# Reshaping a minibinder against a Chloroflexota protein

The target is a mycothiol-dependent maleylpyruvate isomerase metal-binding domain-containing protein from a Chloroflexota bacterium.

Target sequence: MPGRDELIQGLQGLNARIDGLADAIVANPEAPLPEGEWRVRDALSHLAASSNPVPRVLERARGGEGGGMPSNDEQVAERADVSAADLIAEVKAGHEASIAALGEADEELLAVEIPLGFRPGDIAVGDLLGMLVTSHESGHIDDIEAALA

Starting minibinder, 94 residues: MKFRGFRSDSDEELTDEEQLARIAEVRAILDEPRPRSSAEGEAKAMRIAAVLSDEMREAFLAFAGDPHLRLQAFANMRLDLDLLEEEIEERRRR

Predicted structure:
Amino acid sequence: MPGRDELIQGLQGLNARIDGLADAIVANPEAPLPEGEWRVRDALSHLAASSNPVPRVLERARGGEGGGMPSNDEQVAERADVSAADLIAEVKAGHEASIAALGEADEELLAVEIPLGFRPGDIAVGDLLGMLVTSHESGHIDDIEAALA
Amino acid sequence: MKFRGFRSDSDEELTDEEQLARIAEVRAILDEPRPRSSAEGEAKAMRIAAVLSDEMREAFLAFAGDPHLRLQAFANMRLDLDLLEEEIEERRRR
Repeated sequence: MPGRDELIQGLQGLNARIDGLADAIVANPEAPLPEGEWRVRDALSHLAASSNPVPRVLERARGGEGGGMPSNDEQVAERADVSAADLIAEVKAGHEASIAALGEADEELLAVEIPLGFRPGDIAVGDLLGMLVTSHESGHIDDIEAALA
Repeated sequence: MKFRGFRSDSDEELTDEEQLARIAEVRAILDEPRPRSSAEGEAKAMRIAAVLSDEMREAFLAFAGDPHLRLQAFANMRLDLDLLEEEIEERRRR
């Protein structure tokens, strides 16, 4: 299970990757991804909607209710008129909010187990957040990078 | 938390060694280069699904069958494999 510092470094690393791609993204936000019907800007819209999972997941660890998320297609449709530059800014702002929330939370919350939701079983908060940052968001950034190569 | 399993040809539970082999098999598929088309992505998902029990296969393909959800499905699978391997390794150290 990743610790607080590992999660924060991961989020900072995602912002650094996005910064490195920013000019290429703005130059060609309509480039198609390797698979599916999404373009670079659509993956960015999904990342923007999902860039701040930490407050929601920590609220669930504290016994509260995390709100549901719109579907991926709804996330894309909601941002249809948002510029690529503003999408990048929204993604980075979500990561910064997650970093701030991790910095203020009790590190013991990372070991709390919560229901995964889409299949049986519970998962430690830290493992869930690590998967979202390390595998899921990184995967979308990899797709964006490949589309712009 | 319990990972609900790999396909078994018998009524007996898989041994720890058999489970580690299935983990390695699915990891090798996950570690292949990124799909370059929707057809490649679907084929990769089906190869992973073939290793899983019927129940786990259904749950996995609900996400992995859609190219817009496939990255999440692969990320979820990698996490499940990592947690199962750690459980097995902890058990074997006792």

The binder's fourth helix lies across a hydrophobic patch formed by target Phe118, Ile123 and Met131, and over neighbouring His136 and His140. Around these, the target presents acidic Glu35, Asp127, Asp142 and Asp143, and basic Arg119.

All structures and binding outcomes here are computed rather than measured.

## Variant 1

Binder phenylalanine 63 goes to leucine, aspartate 80 to asparagine and leucine 81 to alanine. Phe63 rests on target Phe118, Asp80 pairs with target Arg119, and Leu81 has no steady partner. Predicted binding is weaker, with no reliable pose. Losing the aromatic ring or the charge could be responsible.

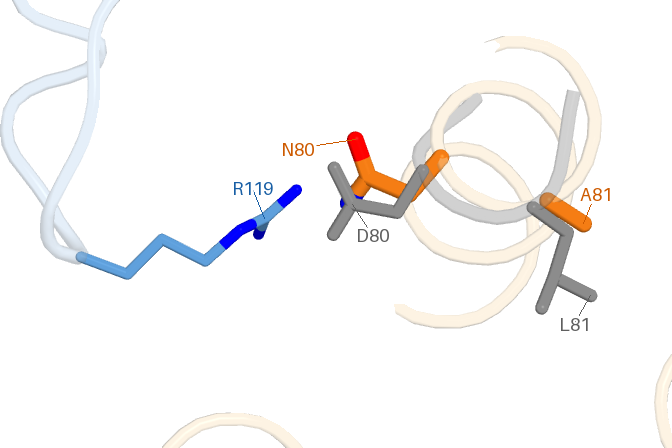
Aspartate 80 to asparagine and leucine 81 to alanine, overlaid on the earlier pose near target Arg119, with old side chains gray, new ones orange and target residues blue. Throughout, dashed lines are the polar contacts of just the one model drawn; the description keeps to bonds found in a majority of the models.

## Variant 2

Arginine 34 becomes glutamine, while serine 37 and leucine 79 become alanine. Arg34 forms salt bridges with target Asp142 and Asp143, Ser37 grazes target Pro34 and Glu35, and Leu79 meets target Ile123, Asp127 and Met131. The variant is predicted to bind more weakly, and its placement is uncertain, perhaps because charge pairing and hydrophobic bulk go together.

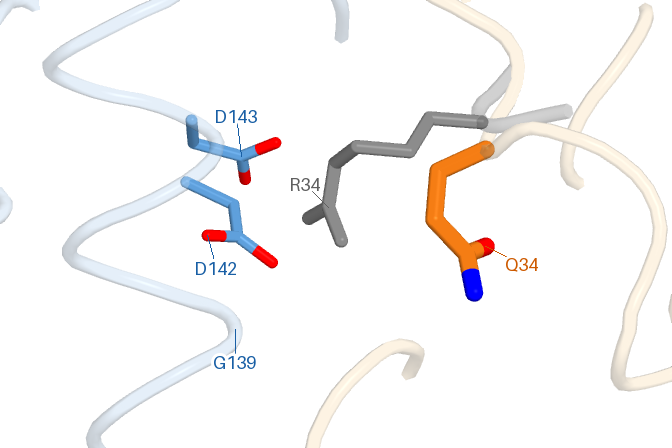
Arginine 34 to glutamine, overlaid on the earlier pose near target Gly139, Asp142 and Asp143.

## Variant 3

Glutamate 86, on helix 4 without a steady partner, changes to arginine. Predicted binding is much stronger, and this replaces the start as the working design. Arg86 forms a salt bridge with target Asp127, which binder Leu83 now also touches. The charge reversal probably turns repulsion into attraction.

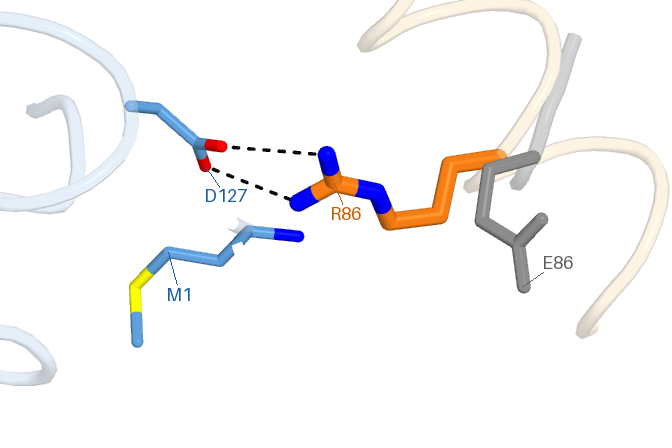
Glutamate 86 to arginine, with target Met1 and Asp127.

## Variant 4

Leucine 71, lying against target Gly139 and His140, goes to arginine. Binding is predicted to be much weaker. Arg71 keeps both contacts and adds a salt bridge to target Asp143, so the contacts do not explain the loss.

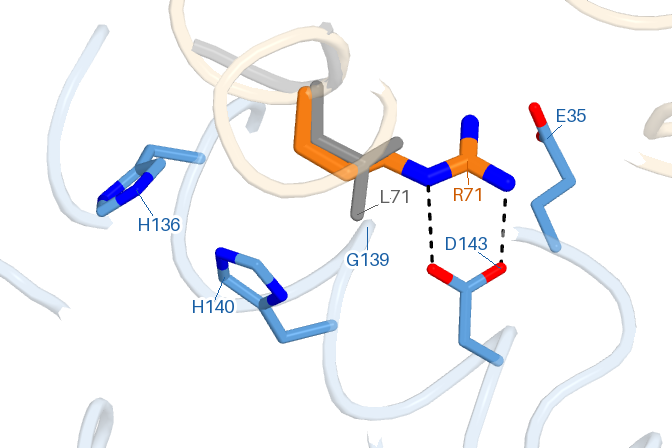
Leucine 71 to arginine, with target Gly139, His140 and Asp143.

## Variant 5

The mutations are arginine 36 to methionine and leucine 83 to phenylalanine. Arg36 brushes target Pro34, and Leu83 sits on target Ile123 and Asp127. Predicted binding weakens sharply. Met36 keeps the glancing contact, but Phe83 only skims target Arg119 and Asp122, and binder Ala75 loses target Ser135 and His136. The ring may fit poorly and shift the helix.

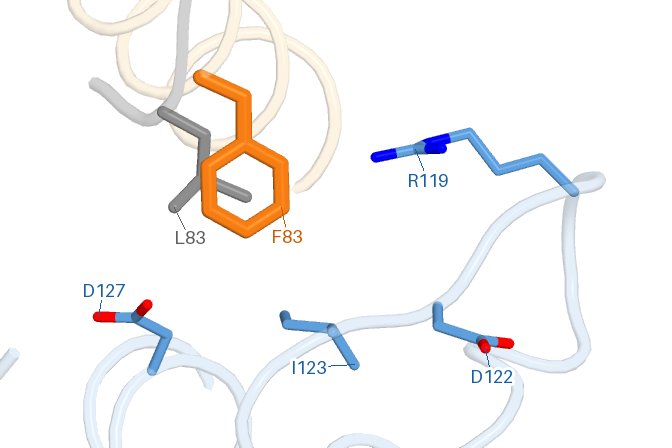
Leucine 83 to phenylalanine, with target Arg119, Asp122, Ile123 and Asp127.

## Variant 6

Alanine 75, tucked against target Met131, Ser135 and His136, changes to leucine. The result is weaker predicted binding. Leu75 keeps those neighbours, but binder Gln72 loses its hydrogen bond to target His136, suggesting that extra bulk props the helix away.

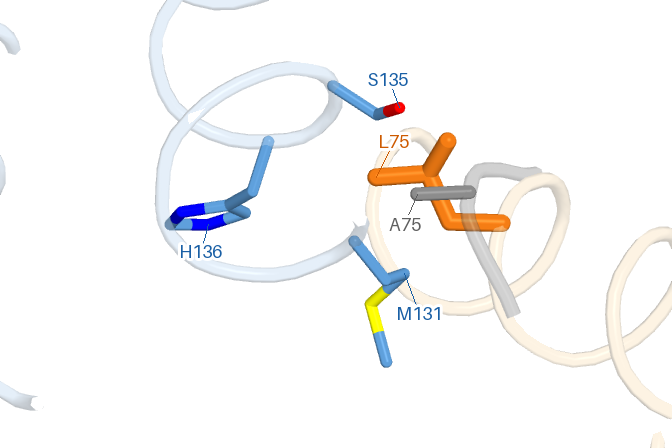
Alanine 75 to leucine, with target Met131, Ser135 and His136.

## Variant 7

Arginine 36, near target Pro34, goes to glutamate, and proline 67, against target Gly36, to asparagine. Predicted binding is far weaker, and no dependable pose emerges. Proline may help start helix 4, and another acid may suit this acidic surface poorly.

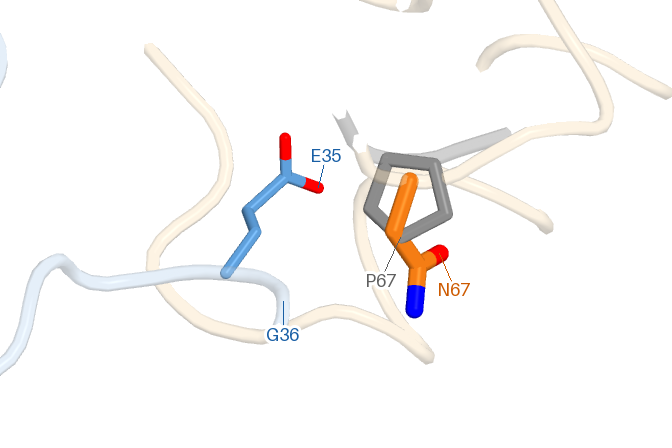
Proline 67 to asparagine, overlaid on the earlier pose near target Glu35 and Gly36.

## Variant 8

Here arginine 36 goes to lysine and leucine 79 to valine. Arg36 grazes target Pro34, while Leu79 spans target Ile123, Asp127 and Met131. Computed binding comes out weaker. Lys36 still grazes its neighbour, but Val79 reaches only target Met131, so valine is probably too short.

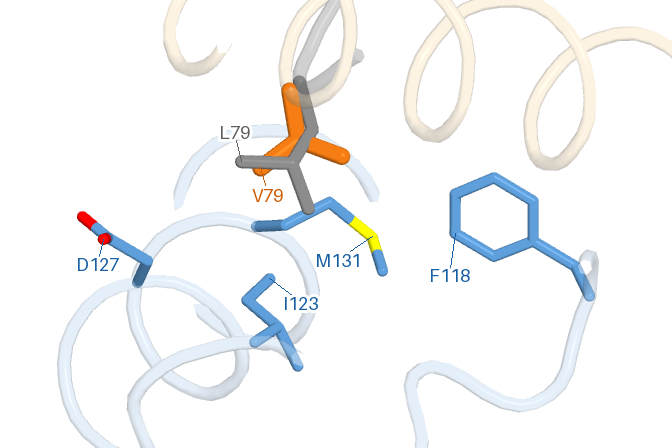
Leucine 79 to valine, with target Ile123, Asp127 and Met131.

## Variant 9

Serine 38 changes to glutamate, glycine 41 to alanine and leucine 83 to glutamine. Ser38 hydrogen-bonds to the backbone of target Gly36, Gly41 skims target Glu35, and Leu83 contacts target Ile123 and Asp127. Much weaker predicted binding follows, without a trustworthy pose. A lost hydrogen bond, charge repulsion or lost hydrophobic packing could each contribute.

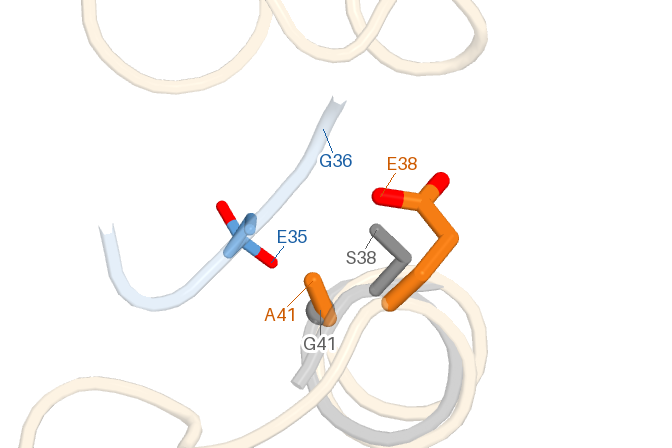
Serine 38 to glutamate and glycine 41 to alanine, overlaid on the earlier pose near target Glu35 and Gly36.

## Variant 10

Serine 37 goes to asparagine and glutamine 72 to methionine. Ser37 lightly touches target Pro34 and Glu35, and Gln72 hydrogen-bonds to target His136. Predicted binding is stronger, and both mutations join Arg86 in the working design. Asn37 stays peripheral, whereas Met72 lies against target Met131, Leu132 and His136. That broader packing is the likelier cause, though it is not tested alone.

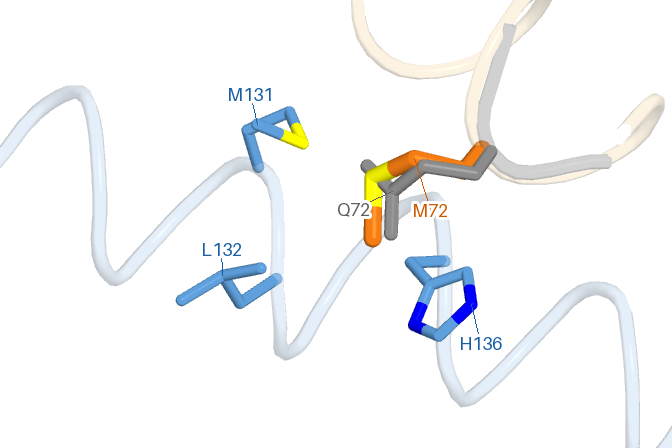
Glutamine 72 to methionine, with target Met131, Leu132 and His136.

## Variant 11

This variant combines leucine 71 to arginine, phenylalanine 74 to tyrosine and aspartate 80 to leucine. Leu71 touches target Gly139 and His140, Phe74 has no steady partner, and Asp80 pairs with target Arg119. The combination strengthens predicted binding, and all three are kept.

Arg71 bridges target Glu35 and Asp143, the latter no longer paired with binder Arg34. Leu80 leans on target Arg119, and Tyr74 makes no steady contact. Arg71 alone fares badly in variant 4, so its value may depend on its surroundings and the second salt bridge, or the other mutations may supply the gain.

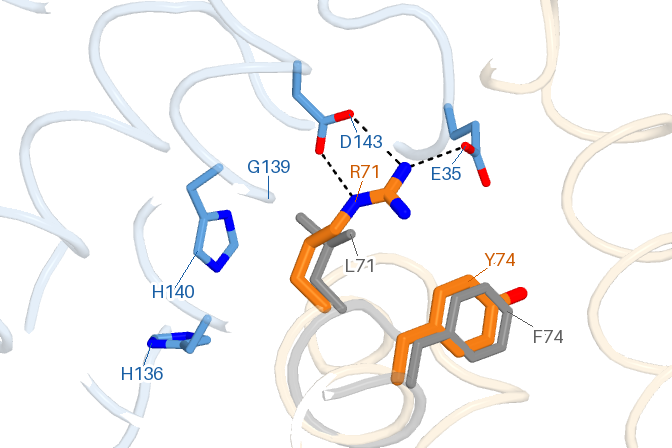
Leucine 71 to arginine and phenylalanine 74 to tyrosine, with target Glu35, Gly139, His140 and Asp143.

## Variant 12

Leucine 83, resting on target Ile123, goes to alanine. Predicted binding becomes far weaker. Ala83 has no steady contact, and binder Arg71 loses target Glu35. Leucine apparently helps anchor this end of the helix, consistent with variants 5 and 9.

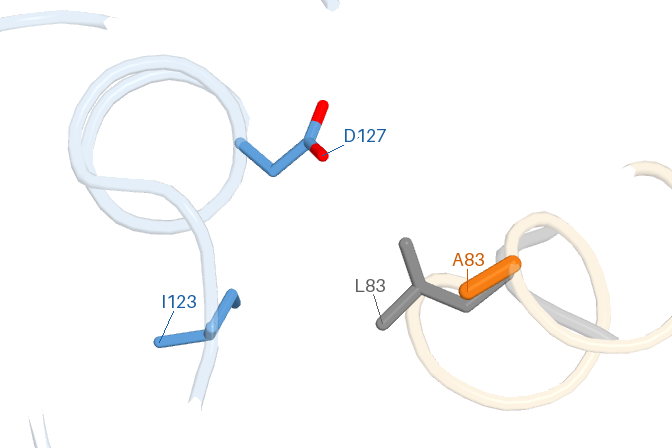
Leucine 83 to alanine, with target Ile123 and Asp127.

## Variant 13

Glycine 5 changes to leucine, aspartate 66 to glutamine and asparagine 76 to methionine. Only Asn76 has steady partners, target Phe118 and Met131. Stronger predicted binding makes this the working design. Met76 keeps both partners, and the other two still have none. Binder Phe3 now reaches target Arg119 and Pro120, and binder Met56 meets target Phe118. Methionine plausibly suits this nonpolar patch better, though the loop mutations may contribute.

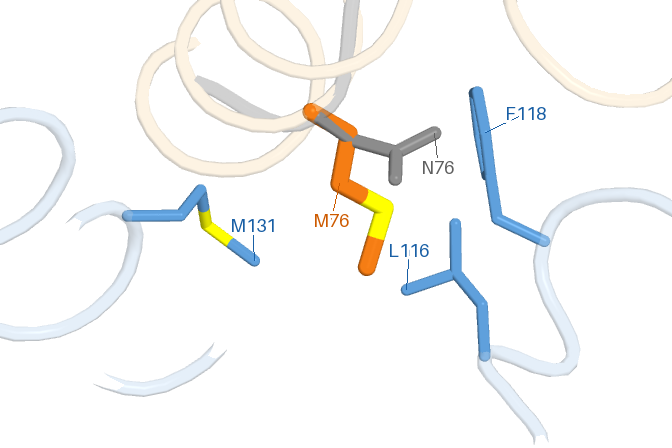
Asparagine 76 to methionine, with target Leu116, Phe118 and Met131.

## Variant 14

Methionine 72 goes to asparagine and methionine 76 to tyrosine. Together the methionines cover target Phe118, Met131, Leu132 and His136. Modelled binding is much weaker. Asn72 hydrogen-bonds to target His136 but gives up target Met131 and Leu132, while Tyr76 adds target Leu116. Binder His68 also loses its hydrogen bonds to the target's own Asn72. The new contacts seemingly cannot replace methionine's flexible packing.

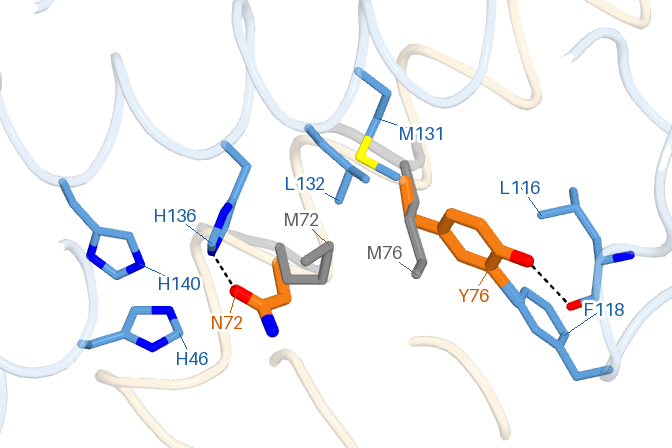
Methionine 72 to asparagine and methionine 76 to tyrosine, with target Leu116, Phe118, Met131, Leu132 and His136.

## Variant 15

Alanine 75, facing target Met131, Ser135 and His136, changes to tyrosine. This greatly weakens predicted binding. Tyr75 adds target Gly139, but binder Met56 and Phe63 both lose target Phe118. As with leucine, bulk here appears to cost contacts elsewhere.

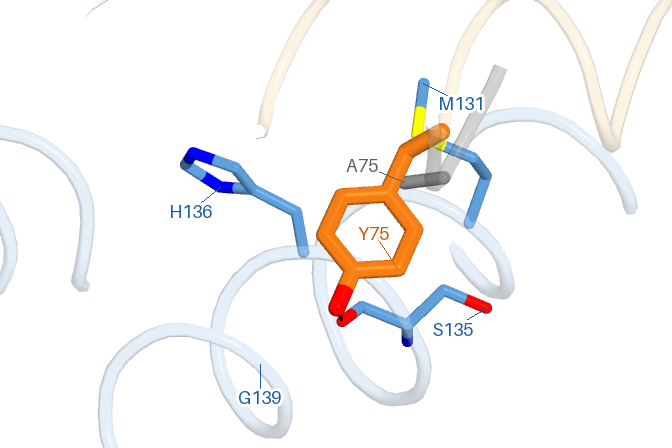
Alanine 75 to tyrosine, with target Met131, Ser135, His136 and Gly139.

## What the target wants

The best design is variant 13, which also carries the mutations of variants 3, 10 and 11. Its predicted binding is much stronger than the start's, with a confidently modelled interface.

Final sequence: MKFRLFRSDSDEELTDEEQLARIAEVRAILDEPRPRNSAEGEAKAMRIAAVLSDEMREAFLAFAGQPHLRRMAYAMMRLLLDLLEREIEERRRR

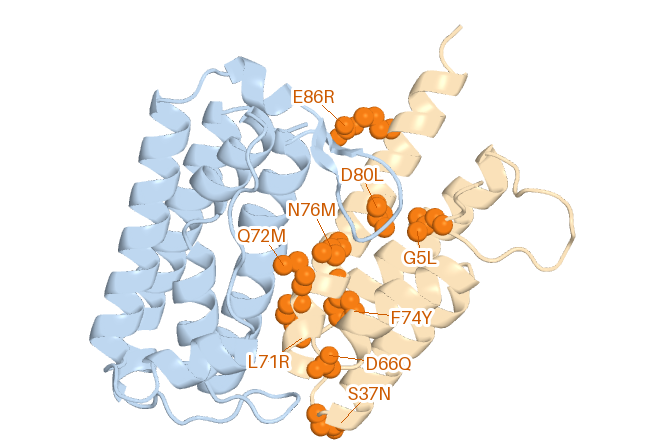
The final complex, with the target pale blue, the binder pale orange and mutated side chains as orange spheres.

The predictions favor a hydrophobic face on binder helix 4, with Met72, Met76, Leu79, Leu80 and Leu83 covering the patch around target Phe118, Ile123, Met131 and Leu132, and a small Ala75 beside target Ser135. Arginines flank this face. Arg86, opposite target Asp127, gives the clearest single gain, while Arg71, between target Glu35 and Asp143, is favored only in combination. Binder Ser38 and Pro67 stay against target Gly36, and binder His68 against target Trp38 and Asn72.

They argue against enlarging binder position 75 or trimming Leu83. Less directly, since those mutations come in groups, they disfavor shortening Leu79, a ring or polar group at 83, and replacing the methionines with asparagine and tyrosine.